# Nanobody edits at the surface of UPF0102 protein CVT93_04115

The target is the UPF0102 protein CVT93_04115, from an unclassified member of the Bacteroidota. The site spans a face of β-strands, the adjoining loops and a short stretch of helix.

Target sequence: MMQRSDRGETGRIGEREAERFLHKEGLKTLDKNWRAGHREIDLIMEGVDGIHFVEVRTLRVPNIHEPFESITRKKQMLLMSAARAYLASRRLYNEAIFDIVSVVLNGDKAEIQYFPDAFSPDW

Starting nanobody (VHH): QVQLVESGGGLVQAGGSLRLSCAASGSISSVILMGWYRQAPGKQRELVAVIASSGSTNYADSVEGRSTISSDNAKNTVYLQLSSLKPEDTAVYYCNALVKILGGPNPLQQYWGQGTQVTVSS

Structure prediction before any mutation:
Amino acid sequence: MMQRSDRGETGRIGEREAERFLHKEGLKTLDKNWRAGHREIDLIMEGVDGIHFVEVRTLRVPNIHEPFESITRKKQMLLMSAARAYLASRRLYNEAIFDIVSVVLNGDKAEIQYFPDAFSPDW
Amino acid sequence: QVQLVESGGGLVQAGGSLRLSCAASGSISSVILMGWYRQAPGKQRELVAVIASSGSTNYADSVEGRSTISSDNAKNTVYLQLSSLKPEDTAVYYCNALVKILGGPNPLQQYWGQGTQVTVSS
Repeated sequence: MMQRSDRGETGRIGEREAERFLHKEGLKTLDKNWRAGHREIDLIMEGVDGIHFVEVRTLRVPNIHEPFESITRKKQMLLMSAARAYLASRRLYNEAIFDIVSVVLNGDKAEIQYFPDAFSPDW
Repeated sequence: QVQLVESGGGLVQAGGSLRLSCAASGSISSVILMGWYRQAPGKQRELVAVIASSGSTNYADSVEGRSTISSDNAKNTVYLQLSSLKPEDTAVYYCNALVKILGGPNPLQQYWGQGTQVTVSS
């Protein structure tokens, strides 16, 4: 029988809304939910300025019990490690750009906050 | 740092009205969503009403038709007008805000007020 967590469904909706938004920003999807071991990237998008590695954070209203937490430096480093692996696996030399998209689901509406180039690799 | 300052709570007779205010202050770039939740003794905290910066609203069924949420975005302030108050509306009312912080590319941050008591007597 269907046993789907609200978190799983919320996350999928948020990623879809984020991807739709980023398409309007002129980016093209290369990969979604890319995994290599324990490393995971929500969206990988191609822009004229490079390849955007996107972290999507989603909150559904009402959300009383889970804070909408900021992205830690540890999480940023994990995403940068995953992006390096992706580029190597595809033999890509493009500039790596790290974005955050925050999605707030308020009824039927998605409120998007886009943080392009939110943090930088030290490589 | 962001602070939420609530006002407008108190004792009201049944059938009366009340206006709650909540102002967000501090290092705020923009307010994304603000609103009100409430918690009665022995019950879970529940949504009352929220308003997004877009103007989009969401009301709990229990107060729809008896409440109006509005915002003054220039002051980062939200207002909740409650009317036709009932003893069942007795609760601590908490302001909640989801804000974008000044400085740096941080994700959104969520803050809660300390709460203001609303008591509806017959």

All structures and changes in binding described here are computational predictions, not experimental observations. Residues are numbered sequentially along each chain, not by an antibody scheme. Every edit is in the binder, and each mutant is built from and compared with the best design so far, called the reference.

## K100F

K100F, in CDR3, is predicted to strengthen binding. The lysine lies against target F115, whereas the phenylalanine reaches both F115 and A118, plausibly because an uncharged ring better suits this nonpolar patch. Elsewhere, binder I32 and L33 gain contact with target F115 and V104, respectively, and binder S53 hydrogen-bonds to target Q113, although binder Y37 leaves target P62. This mutant becomes the reference.

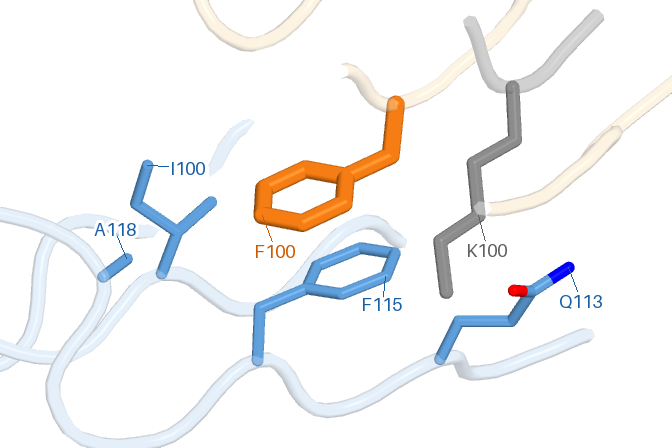
K100F, with the old side chain in gray, the new one in orange, and target I100, Q113, F115 and A118 in blue. Here and below, any dashes link polar atoms that lie close in one sampled model; a bond that most other predictions lack is treated as absent in the text.

## V50F+N58Q+L98V+F100G

This combination is predicted to bind far more weakly. In the reference, CDR2 residues V50 and N58 meet target V61, with N58 also hydrogen-bonding to target N106. In CDR3, L98 covers target F68, and F100 covers target F115 and A118. The mutant cannot be placed reliably on the target. Loss of nonpolar bulk from CDR3 may contribute, but no edit is isolated.

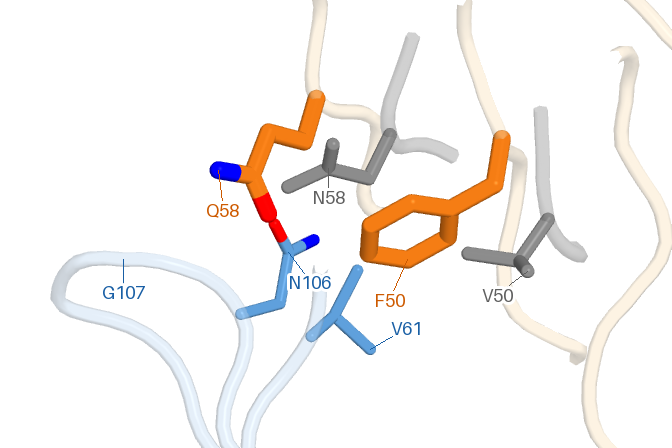
N58Q and V50F with target V61, N106 and G107.

## F100M

F100M performs about as well as the reference in silico. Methionine keeps target F115 and exchanges target A118 for I100, while binder L102 picks up target F115 and A118. Some packing by binder I32, L33 and N58 is lost. A flexible hydrophobic chain can apparently stand in for the ring, but the reference keeps F100.

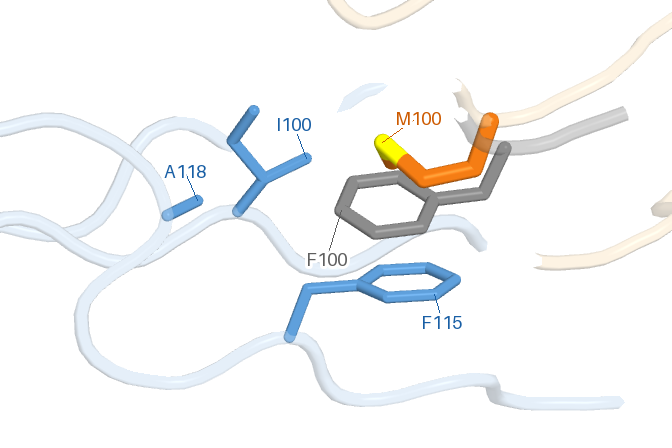
F100M with target I100, F115 and A118.

## F100Y

Tyrosine at the same position is computed to be unfavorable. It retains target F115 but not A118, and the contacts that binder I32, L33 and S53 gain with K100F disappear. The added hydroxyl may be poorly accommodated on this nonpolar patch.

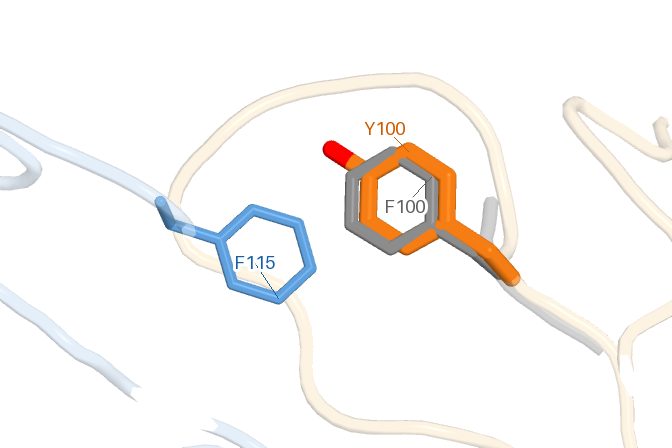
F100Y with target F115, the old binder overlaid on the new pose.

## V31T

V31T leaves predicted binding essentially unchanged. Both valine and threonine at this CDR1 position only graze target Q113, so the change in polarity probably has little to act on. The edit is not carried forward.

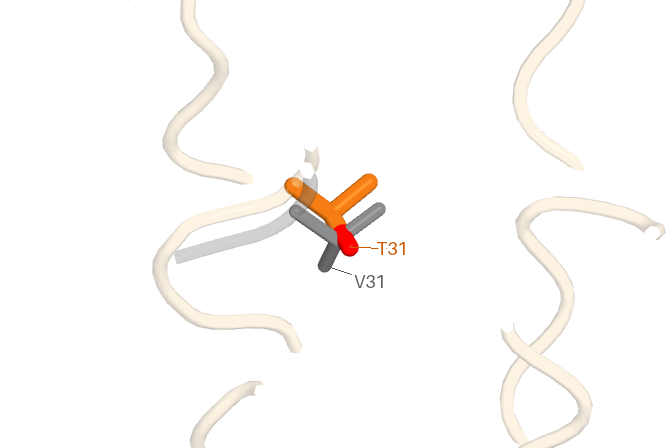
V31T, with no target residue near enough to be drawn.

## S54N

The S54N mutant is predicted to bind worse. The CDR2 serine hydrogen-bonds to target E111, whereas asparagine merely rests against it. The short hydroxyl side chain seems better placed than the longer amide to donate a hydrogen bond to the carboxylate.

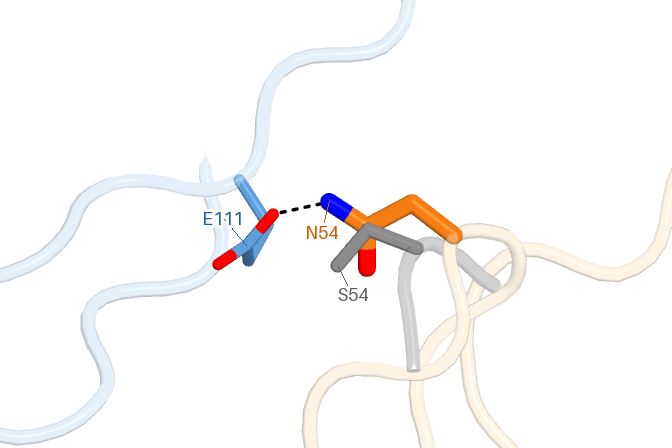
S54N with target E111.

## A52S+N58S+F100L+P107F

Together these edits underperform in silico. Binder S52 turns packing against target E111 into a hydrogen bond. Binder F107 keeps the proline's contact with target I100, adds target I71, Q76, A118 and F119, and pairs its backbone with that of I71. However, binder S58 loses its hold on target V61 and N106, L100 no longer reaches target A118, and binder P105 loses a backbone hydrogen bond to target Q76. These losses may outweigh the gains, though the edits cannot be separated.

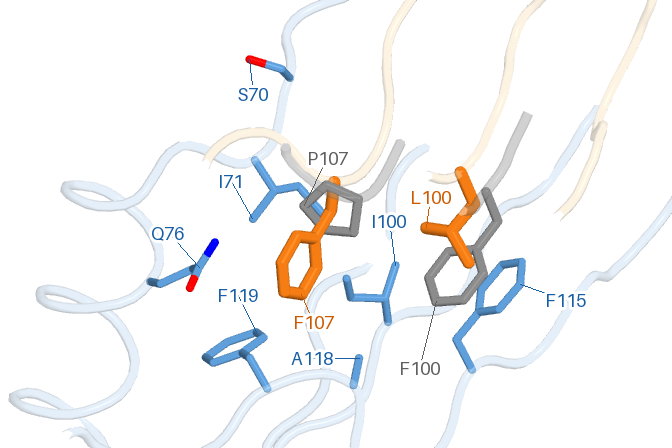
P107F and F100L with target residues including I71, Q76, I100, F115 and A118.

## S30N

S30N is predicted to weaken binding greatly. The CDR1 serine only brushes target Q113 and F115, and asparagine brushes Q113 alone. Packing is lost elsewhere, between binder I32 and target F115, binder N58 and target N106, and binder F100 and target A118. The local contacts do not explain so large an effect, which may be indirect.

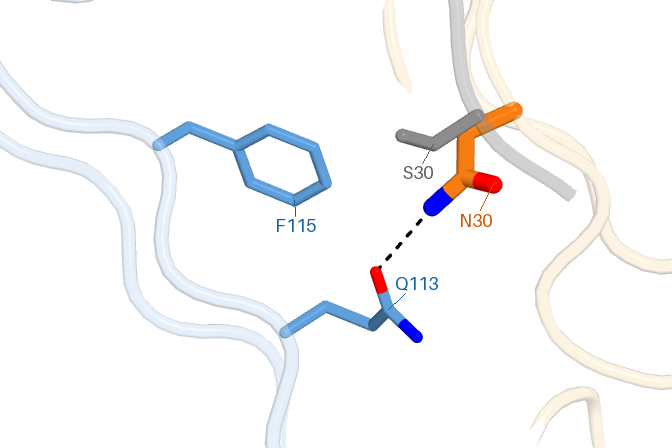
S30N with target Q113 and F115.

## L102K

With L102K, the nanobody is predicted to bind more tightly. The CDR3 leucine scarcely reaches target A118, whereas lysine hydrogen-bonds to the backbone of target D117. An underused hydrophobic side chain thus gives way to a donor whose positive charge may also suit the nearby aspartate. Binder I32 shifts from target Q113 to S102, and binder Q110 leaves target F68. The reference now carries K100F+L102K.

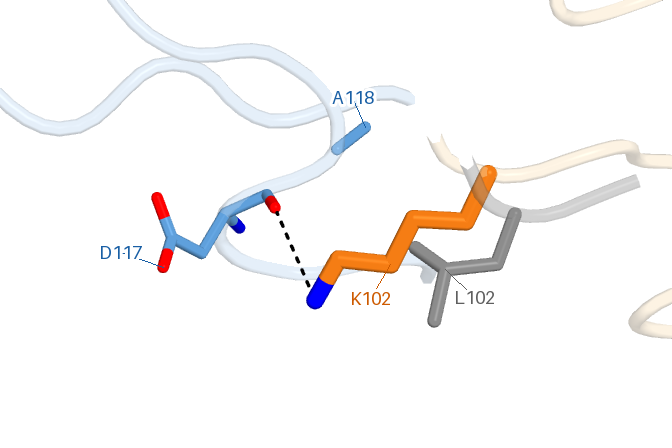
L102K with target D117 and A118.

## S30G+S53T+T57I+Q110S

This set is computed to be strongly unfavorable. Binder position 30, which in the current reference lies against target F115, loses steady contact. In CDR2, T53 gives up the hydrogen bond to target Q113, and I57 the backbone hydrogen bond to target N106. Closer packing of binder S110 on target P67 and new hydrogen bonds elsewhere apparently fail to compensate, but no single edit can be blamed.

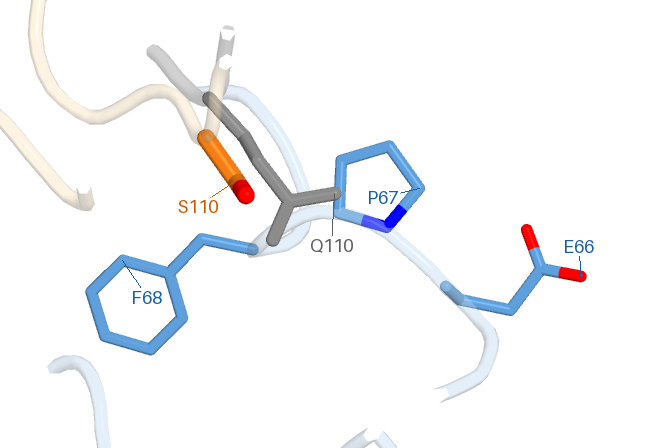
Q110S with target E66, P67 and F68.

## S30F+L33F+S54G+N58H

The net effect of these edits is computed to be roughly neutral. Binder F30 touches target Q113 as well as F115, and binder F33 moves from target V104 to L59 and I64. Binder G54 and H58 lose the hydrogen bonds to target E111 and N106, while H58 gains target P62 and framework Y37 bonds to target H65. Gains and losses seem to cancel, and the reference stands.

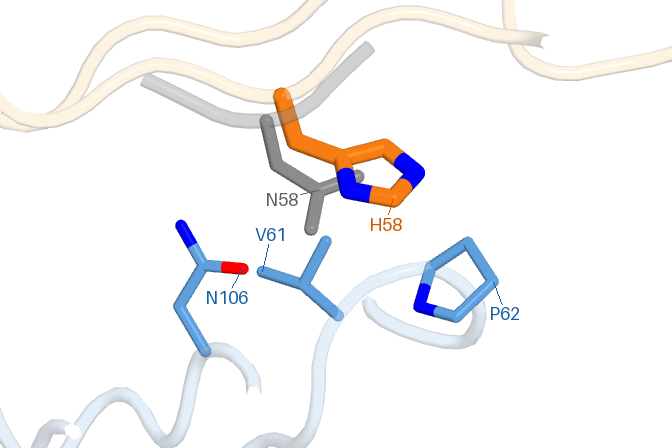
N58H with target V61, P62 and N106.

## L108F

L108F underperforms the reference in silico. The CDR3 leucine sits among target R57, F68 and I100, and phenylalanine additionally touches target I71, S102 and F115. Yet binder I32, N58 and F100 each lose packing. The larger ring may gain its contacts at the expense of the fit elsewhere.

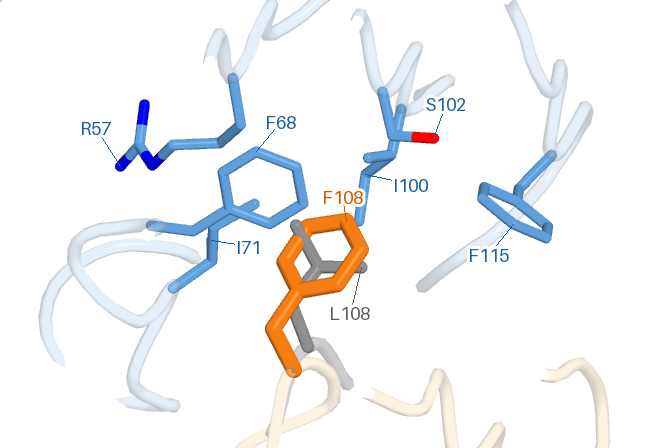
L108F with target R57, F68, I71, I100, S102 and F115.

## I32K

I32K is predicted to bind far worse. The CDR1 isoleucine nestles against target S102 and F115, and with lysine no dependable binding arrangement emerges. The likely cause is the cost of placing a charge where a branched hydrophobic side chain meets the strands.

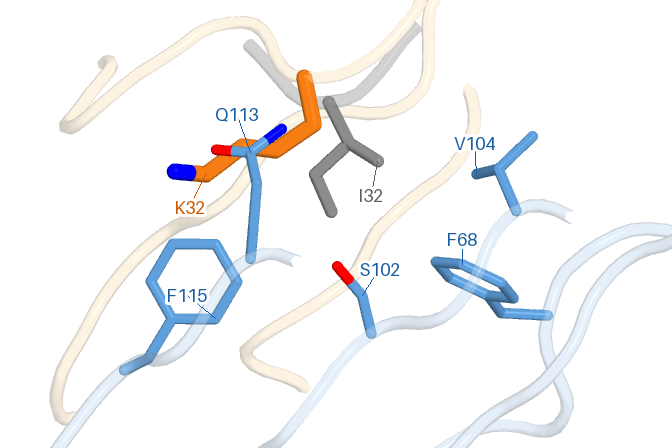
I32K overlaid on the reference pose, with target F68, S102, V104, Q113 and F115.

## L33F

On its own, L33F is predicted to weaken binding. The ring keeps target V104 and adds L59, but binder V31 loses a backbone hydrogen bond to target Q113, and binder I32 and L108 part from target S102 and I100, respectively. The extra bulk may displace neighboring residues, a cost that the accompanying edits could offset in the earlier combination.

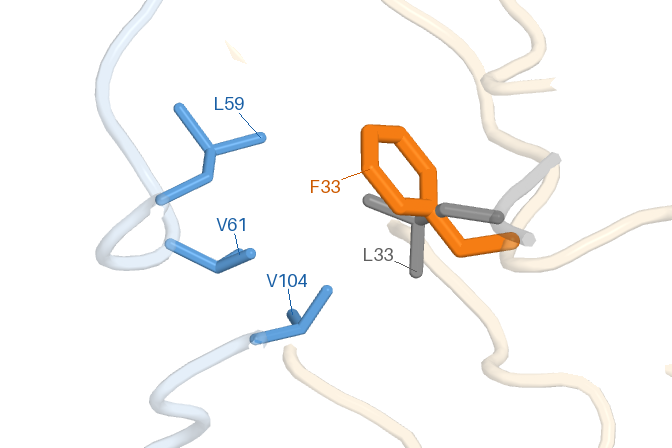
L33F with target L59, V61 and V104.

## S30A+A52L+S56Q+N106D

This mutant outperforms the reference in silico. Binder A30 preserves contact with target F115, and L52 reaches target V104 in addition to E111. Binder Q56, replacing a loosely engaged serine, hydrogen-bonds to target N106 and lies along target K109. In CDR3, D106 trades packing on target T72 for hydrogen bonds to target S70 and the I71 backbone, donors well suited to a carboxylate.

Binder S53 and S54 also gain hydrogen bonds to target E111, while binder I32 and N58 lose some packing. The richer polar network plausibly explains the gain, although no edit can be credited alone. All four enter the reference.

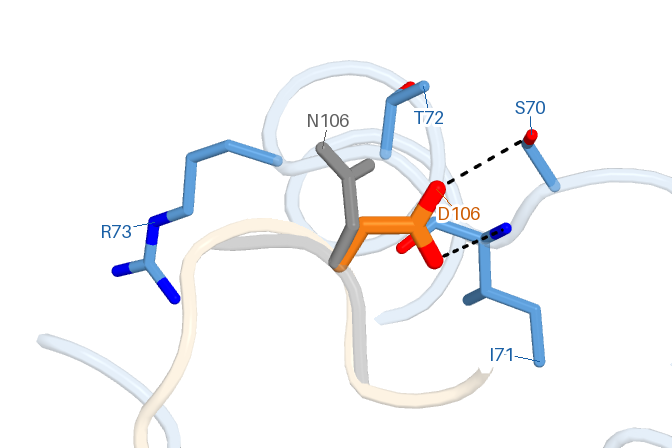
N106D with target S70, I71, T72 and R73.

## A30P+N58V+P105M+D106K

These edits are predicted to weaken binding sharply. Binder P30 still meets target F115, but V58 loses the hydrogen bond to target N106. Binder M105 touches target R73 without the proline's backbone hydrogen bonds to R73 and Q76, and binder K106 loses the bonds to target S70 and I71. The combined loss of polar anchors is a likely explanation, and the reference is retained.

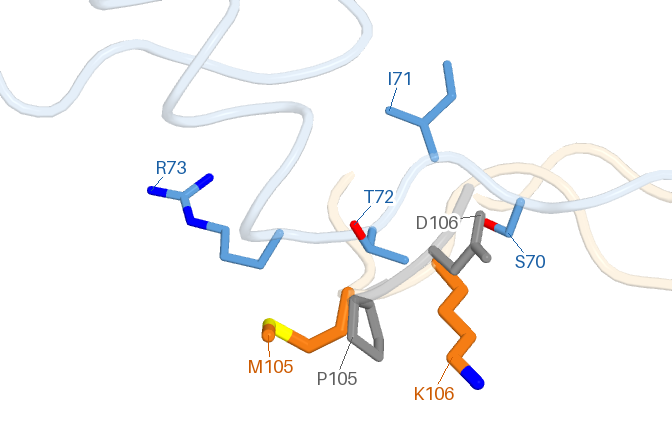
P105M and D106K with target S70, I71, T72 and R73.

## S30A+A52L+S56Q+K100F+L102K+N106D

The best design overall carries these six edits. It is predicted to bind far more tightly than the starting nanobody, and its interface is modelled with confidence.

Final sequence: QVQLVESGGGLVQAGGSLRLSCAASGSISAVILMGWYRQAPGKQRELVAVILSSGQTNYADSVEGRSTISSDNAKNTVYLQLSSLKPEDTAVYYCNALVFIKGGPDPLQQYWGQGTQVTVSS

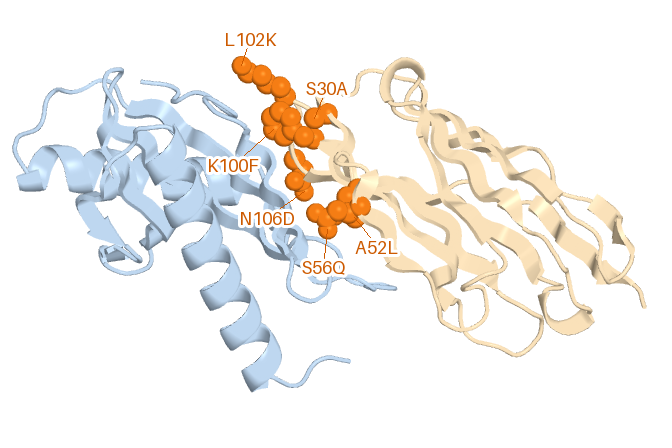
The final complex, with the target in pale blue, the binder in pale orange and the side chains that differ from the start as orange spheres.

The predictions favor a closely fitted hydrophobic center. Binder position 100 takes phenylalanine or methionine against target F115, supported by an aliphatic residue at 32. Leucine suits binder position 33 on target V104 and position 108 on target F68 and I100. Binder L98 and V50 cover target F68 and V61, though neither is tested alone.

Around this center, the predictions favor well-placed hydrogen bonds: binder S54 to target E111, and binder K102 to the target D117 backbone. Combined edits also support binder S53 at target E111, binder Q56, T57 and N58 at target N106, and binder P105 and D106 along target S70 to Q76.

They disfavor lysine at binder position 32, lysine or tyrosine at 100, asparagine at 30 or 54, and a lone change to phenylalanine at 33 or 108. In these models, a larger side chain that touches more of the target can still be a poor trade when established contacts are lost.